Student: The target is the F-box protein At2g35280-like from Brassiceae: MEPNKRNPTRLDTLPDDMLRVIISKVGAASSSDYANTVLSCRSMNFGLDDPLIATTLCISPLVEQPRLADNYGKLMEQLLAADNLAAHYVKGIREYFLFDNQSLGLHHLRIASNGSHREATYLYGLLRMALGMVDEGKKIISELSEDVGVASVEKIWVKVQKSISDLPLRLKDEYVATYMKMKPDVNCHPAEVDTVCSGCFHAYLMYEFFDMVIGLNPVSATA

The starting design is a 63-residue minibinder: PPLTIAEQEQELDELLEELEETKAALEAAGDGGNAAELRERIRRIRRRIARAYKRNLRSRRQQ

Predicted structure:
Amino acid sequence: MEPNKRNPTRLDTLPDDMLRVIISKVGAASSSDYANTVLSCRSMNFGLDDPLIATTLCISPLVEQPRLADNYGKLMEQLLAADNLAAHYVKGIREYFLFDNQSLGLHHLRIASNGSHREATYLYGLLRMALGMVDEGKKIISELSEDVGVASVEKIWVKVQKSISDLPLRLKDEYVATYMKMKPDVNCHPAEVDTVCSGCFHAYLMYEFFDMVIGLNPVSATA
Amino acid sequence: PPLTIAEQEQELDELLEELEETKAALEAAGDGGNAAELRERIRRIRRRIARAYKRNLRSRRQQ
């Protein structure tokens, strides 16, 4: 009996439907690992016109620098057509901040938020508050905080800051009006920031966003 | 003497009110003869709002 010369567990020997599922899981974890797997596998049937792959593809570089989507228009079209939540988040950020298309930006952020994309949920809630829909935005952020915990909300804000930090954060009339309404109670204990009451919690998050809009706490500042 | 935080906030309230009145006047004028003047006034009010907002935010953070 001749030994098996081919490795029977090699990817190129699997049925296409099993390989498709494996490649979609690789893409959900890393777009660079997806690209490497497709090149190594030599199967030509697993492109981004396949909705199983496109729906879950990880696009972290575009999330961290949404301006880069200018160079990836076809990719963005394919991911949006597949309802990739990170693509809706990137599109929402670009429309709202870069192109000043408020309604379209909020529309895409809401789609991503409705799909439970955490950064989109935070940003959508934050913008609803900033634009004067204060109770709606508070509810969204409070539900996120109950789901993931306060420490995780802080990490989500850091990711959102990264995503919007190089975009034109225009001061809108509604932001100022909301700022005047949401000031923290002077009797709260601001020195104990991690234990602030629920009313002061949302005002504190709004202060962090307002600081970015007017440039008081630039992300790249050291000292 | 420098404005107190309460006086700064009164300034912001007055500027926001003036802005809304001027925006309403522009909408009512449509493409009438004073529309360019009203747009320039809105730009001026927005610059004043931005400065007052930055001042107030800094003052409240130092408190």

Where do they meet?

Tutor: Every structure and outcome here is computed, not measured. Two binder helices cover target helices and loops within residues 171 to 218, so numbers that high always mean the target. The binder's Tyr53 sits among Leu171, Tyr179, Phe210 and Ile214, while Leu16 and Ile49 cover Val176. Around this hydrophobic patch, salt bridges join Lys23 and Arg46 to Asp173, Glu9 to Lys183, and Arg61 to Asp211.

Student: With that as the working design, what does K23H+R60L do?

Tutor: It ranks far worse. Lys23 pairs with Asp173, and Arg60 hydrogen-bonds to Tyr207. Mostly neutral histidine and nonpolar leucine probably cannot fill those roles, though the mutant has no reliable placement to inspect.

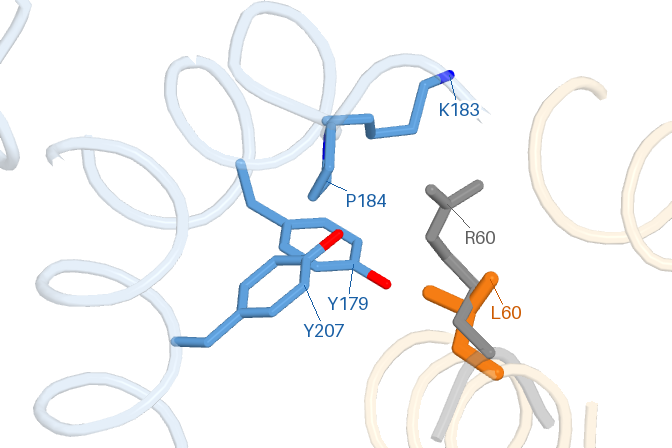
R60L overlaid on the earlier pose near Lys183 and Tyr207, with the old side chain gray, the new orange and target residues blue. In every panel, a dashed line is a polar contact in that particular model; the discussion ignores those that don't recur across predictions.

Student: What about E27A+Y53H?

Tutor: It is predicted to bind far worse, and its position is uncertain. Glu27 has no lasting target contact, so suspicion falls on putting a smaller, more polar ring into Tyr53's hydrophobic pocket.

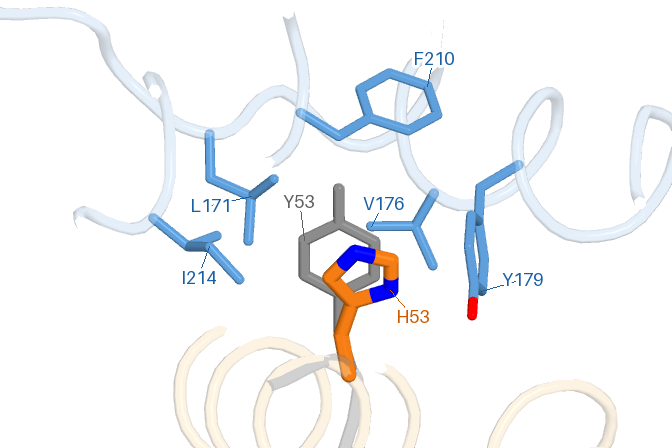
Y53H overlaid on the earlier pose among Leu171, Tyr179 and Phe210.

Student: And E9G+K54N?

Tutor: This ranks worse, with no dependable docking. Glycine cannot make Glu9's salt bridge and may loosen the first helix, while asparagine may be too short to lie against Ile214 as Lys54 does.

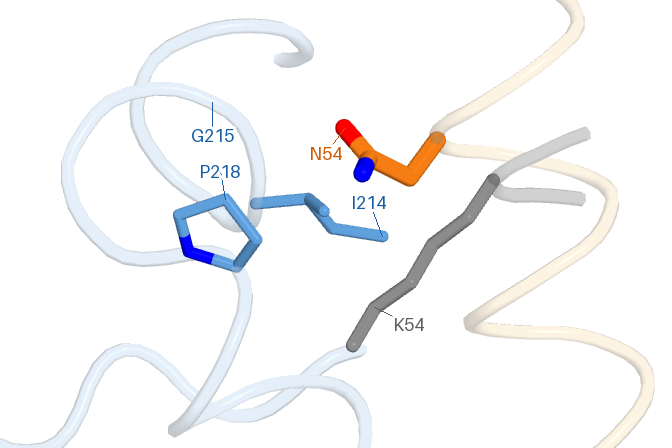
K54N beside Ile214, Gly215 and Pro218.

Student: How does L16F+N56D fare?

Tutor: It is expected to be a much weaker binder. The new contacts are unresolved, but phenylalanine could crowd Val176, and aspartate brings a charge to where Asn56 hydrogen-bonds with Tyr179.

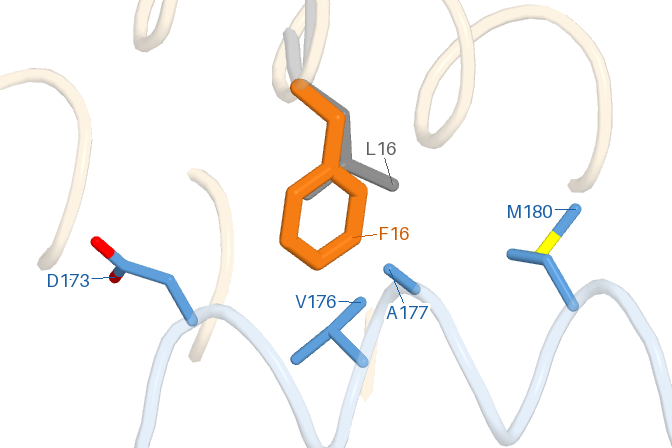
L16F overlaid on the earlier pose near Val176 and Met180.

Student: What happens with N56Y+R61H?

Tutor: The pair is predicted to weaken binding, leaving the arrangement unclear. Tyrosine may be too bulky beside Tyr179, and histidine is unlikely to preserve Arg61's salt bridge to Asp211.

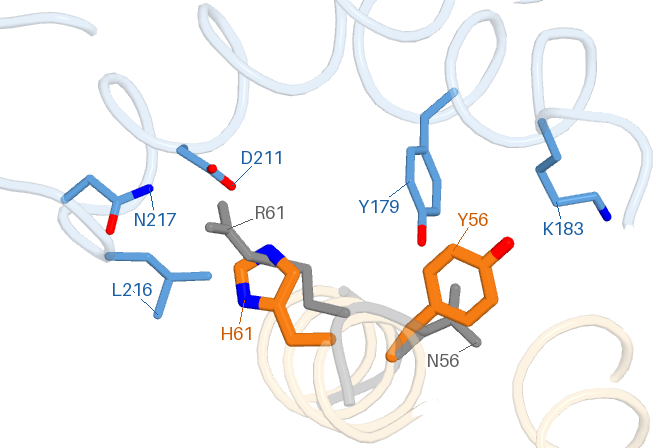
N56Y+R61H overlaid on the earlier pose near Tyr179 and Asp211.

Student: And L57P+R61M?

Tutor: It ranks far worse and cannot be placed reliably. Leu57 rests against Tyr179 and Asp211 from the second helix, which proline probably distorts. Methionine also removes the charge facing Asp211.

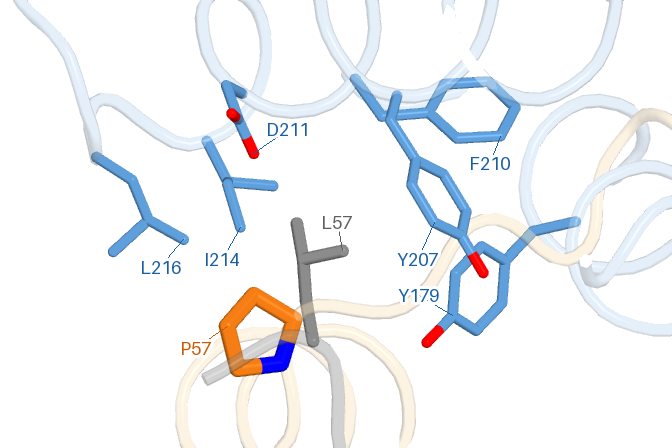
L57P overlaid on the earlier pose near Tyr179, Phe210 and Asp211.

Student: What does E9Y+L16K do?

Tutor: It is predicted to weaken binding greatly. No trustworthy complex emerges, but plausible costs are losing Glu9's attraction to Lys183 and pressing a charged lysine against nonpolar Val176.

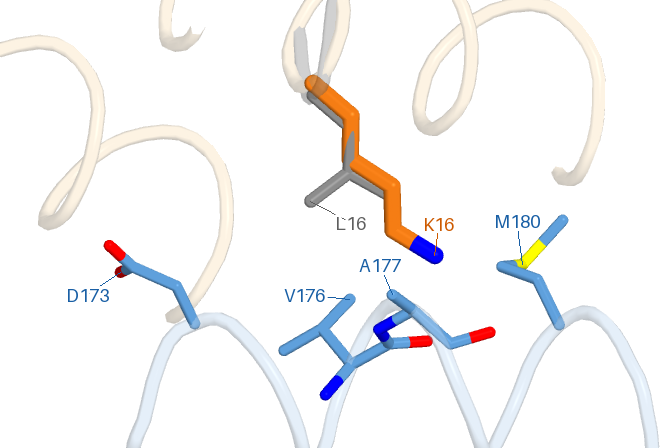
L16K overlaid on the earlier pose near Val176 and Met180.

Student: How about P2E+N56T?

Tutor: It ranks better and becomes the working design. Position 2, in a loop, has no steady contact either way. Thr56 still touches Tyr179 but gives up asparagine's hydrogen bond, and both Glu9 and Arg60 now hydrogen-bond to that tyrosine. A close approach between the like charges of Glu20 and Asp173 also disappears. Threonine may free Tyr179 for other partners, although neither change appears alone.

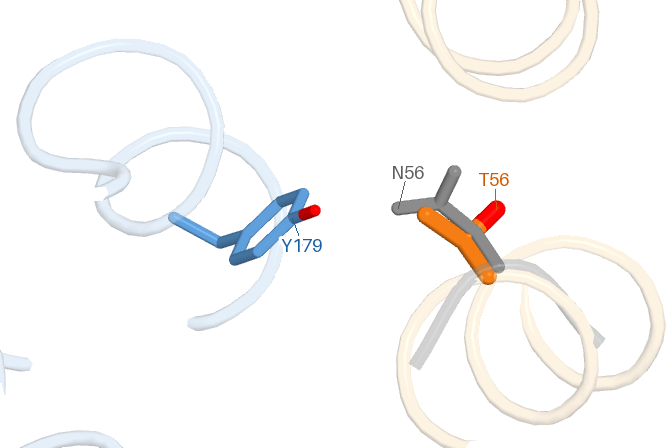
N56T beside Tyr179.

Student: From there, what does E9M+T56F do?

Tutor: It is predicted to bind much worse, with no settled placement. Methionine cannot reproduce Glu9's hydrogen bond to Tyr179, and phenylalanine may crowd the same ring, as suspected for tyrosine at position 56.

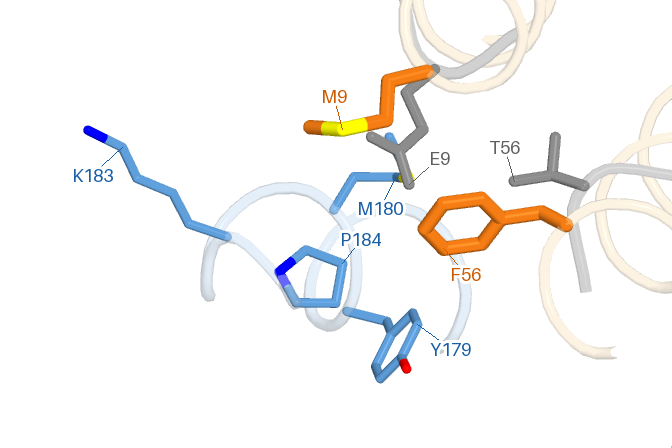
E9M+T56F near Tyr179, Met180 and Lys183.

Student: And K54D+R60M?

Tutor: That mutant ranks far worse, and its contacts are uncertain. Arg60 hydrogen-bonds to Tyr179 and the backbone of Pro184, a role methionine cannot fill. Aspartate also lacks the long stem that Lys54 lays against Ile214.

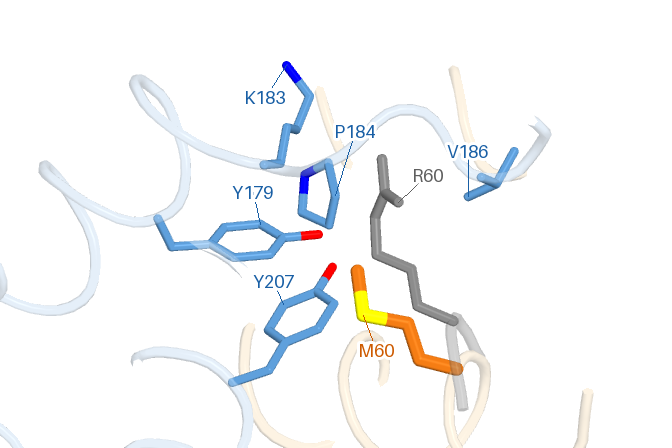
R60M overlaid on the earlier pose near Tyr179 and Pro184.

Student: What about I49F+R60T?

Tutor: A much weaker binder is expected, with no clear docking. Threonine is probably too short to reach Arg60's partners, and phenylalanine may not fit where Ile49 meets Val176.

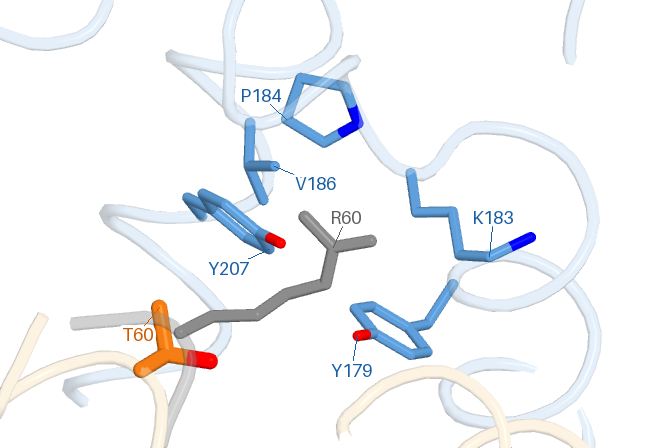
R60T overlaid on the earlier pose near Tyr179, Pro184 and Tyr207.

Student: How does N34G+Y53F fare?

Tutor: It is predicted to bind far better, and both changes enter the working design. Loop position 34 makes no steady target contact before or after. Phe53 keeps Leu171, Val176, Tyr179 and Phe210 as neighbors but leaves Ile214, while Lys54 gains contact with Leu216. A reasonable inference is that this hydrophobic pocket prefers a ring without a polar hydroxyl.

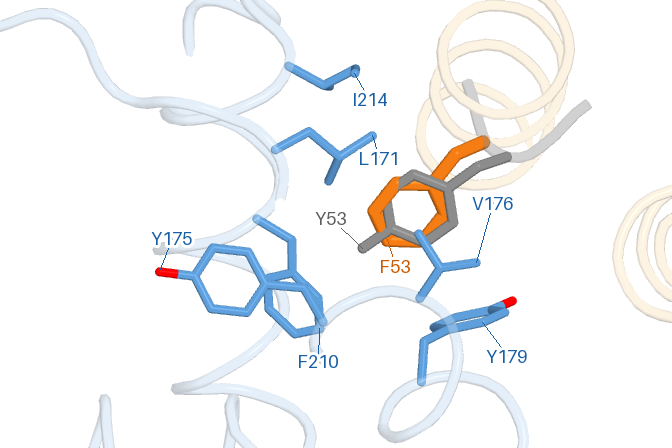
Y53F among Leu171, Val176, Tyr179 and Phe210.

Student: What happens with E9I+F53A?

Tutor: It ranks far worse and has no convincing placement. Alanine would leave Phe53's pocket mostly empty, and isoleucine cannot make Glu9's polar links to Tyr179 and Lys183.

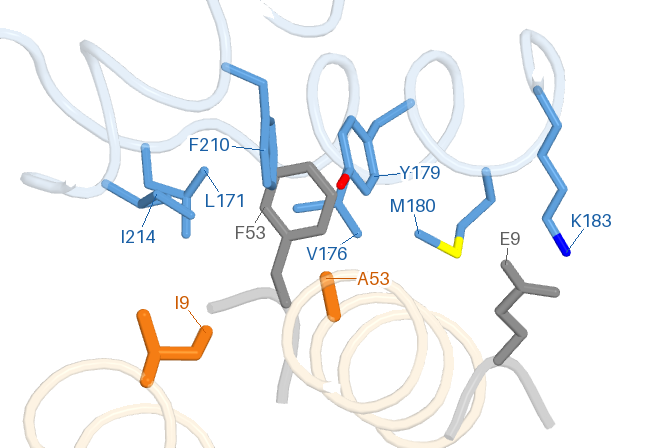
E9I+F53A near Val176, Tyr179, Lys183 and Phe210.

Student: And F53S+R58K?

Tutor: These changes are predicted to weaken binding sharply. The binder adopts a different pose, in which Ser53 only grazes the pocket and Lys58 lacks Arg58's contact with Leu216. Losing the aromatic anchor is the likelier cause.

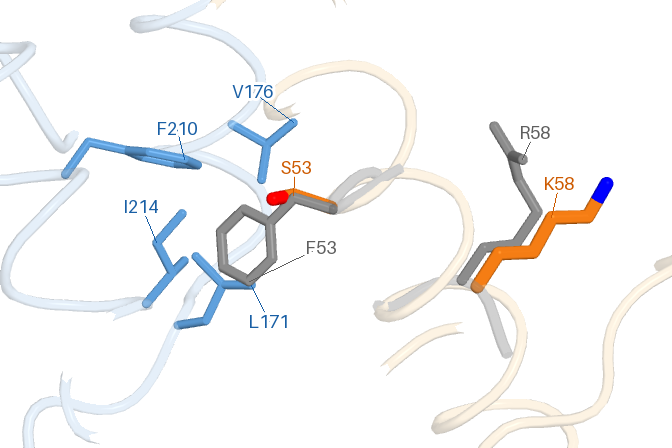
F53S+R58K near Leu171, Val176, Phe210 and Ile214, with the old binder overlaid on the new pose.

Student: What does E9D+G34N do?

Tutor: It ranks about the same, so the working design stays. Asp9 loses contact with Met180 but keeps the hydrogen bond to Tyr179 and the salt bridge to Lys183. Leu12 now touches Tyr179, while Leu57 no longer does. Restoring Asn34 without evident cost suggests that Y53F drives the earlier gain.

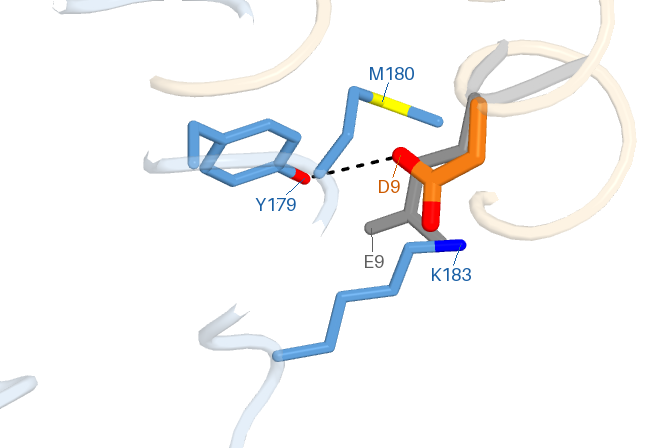
E9D beside Tyr179, Met180 and Lys183.

Student: How about R46K+R60L?

Tutor: It is expected to be a far weaker binder. Lys46 preserves the salt bridge to Asp173, and Leu60 still lies against Tyr179 and Tyr207. However, Arg60's hydrogen bond to Tyr179 is gone, as is Arg61's contact with Leu216. Nonpolar contact alone seems insufficient at position 60, though R46K may contribute.

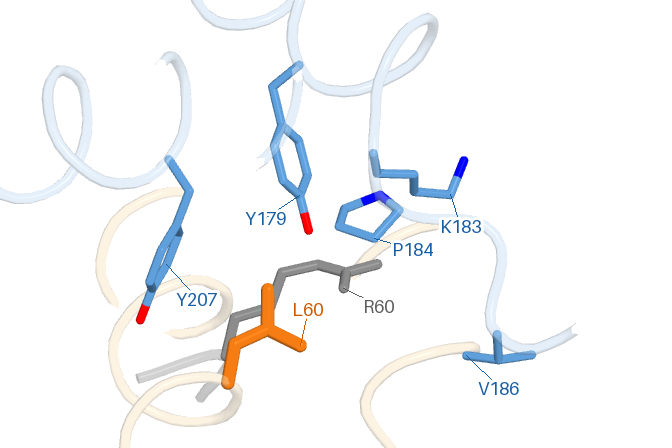
R60L beside Tyr179 and Tyr207.

Student: And L12M+D13H?

Tutor: It ranks worse. Met12 adds Val176 and Tyr179 to leucine's contact with Met180, and position 13 only brushes Met180 either way. The contacts do not explain this result.

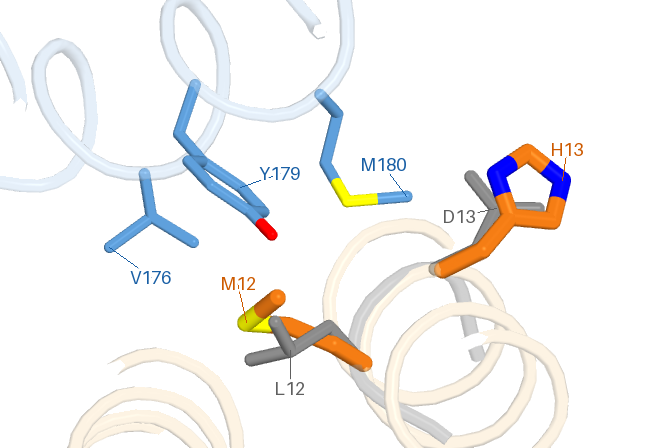
L12M+D13H near Val176, Tyr179 and Met180.

Student: What about F53Q+K54R?

Tutor: It is predicted to bind far worse, and its pose is unresolved. Glutamine's polar amide probably suits the pocket poorly, while arginine could disturb Lys54's fit against Ile214 and Leu216.

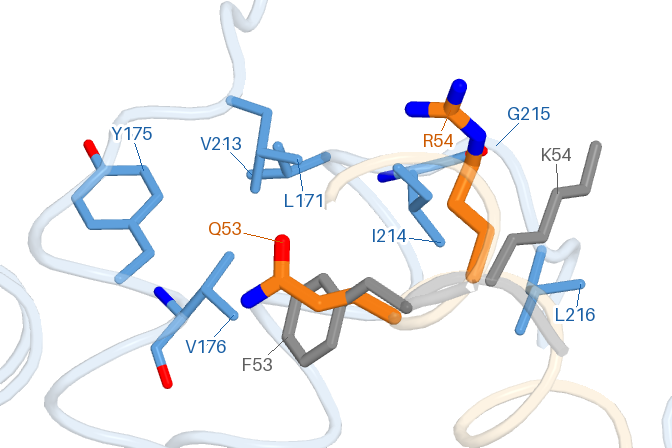
F53Q+K54R overlaid on the earlier pose near Leu171, Ile214 and Leu216.

Student: Which design comes out best overall?

Tutor: The one carrying P2E+N34G+Y53F+N56T, which ranks far better than the start and has a confidently predicted interface: PELTIAEQEQELDELLEELEETKAALEAAGDGGGAAELRERIRRIRRRIARAFKRTLRSRRQQ

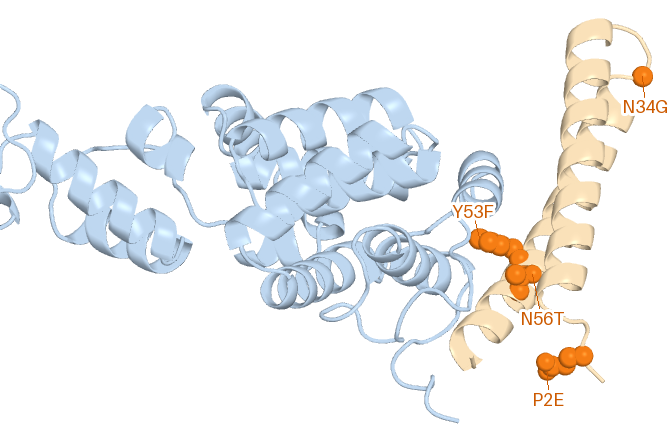
The final complex, with the target pale blue, the binder pale orange and side chains that differ from the start as orange spheres.

Student: So what does this target want from a binder?

Tutor: The predictions favor phenylalanine at binder position 53, in the pocket formed by Leu171, Val176, Tyr179 and Phe210. Around Tyr179, they favor a compact threonine at 56 and two hydrogen-bonding partners: arginine at 60, and glutamate or aspartate at 9, which also pairs with Lys183.

The best design keeps nonpolar contacts from Leu12, Leu16, Ile49 and Leu57, and Lys54's long side chain against Ile214 and Leu216. It also keeps positive charges at 23 and 46 facing Asp173, and at 61 facing Asp211.

The predictions disfavor small or polar replacements for Phe53, bulky rings at 56, proline in the second helix, and losing Arg60 or the acid at 9. Because every mutant carries two changes, these preferences are inferences, best supported where they recur, as at positions 53 and 60.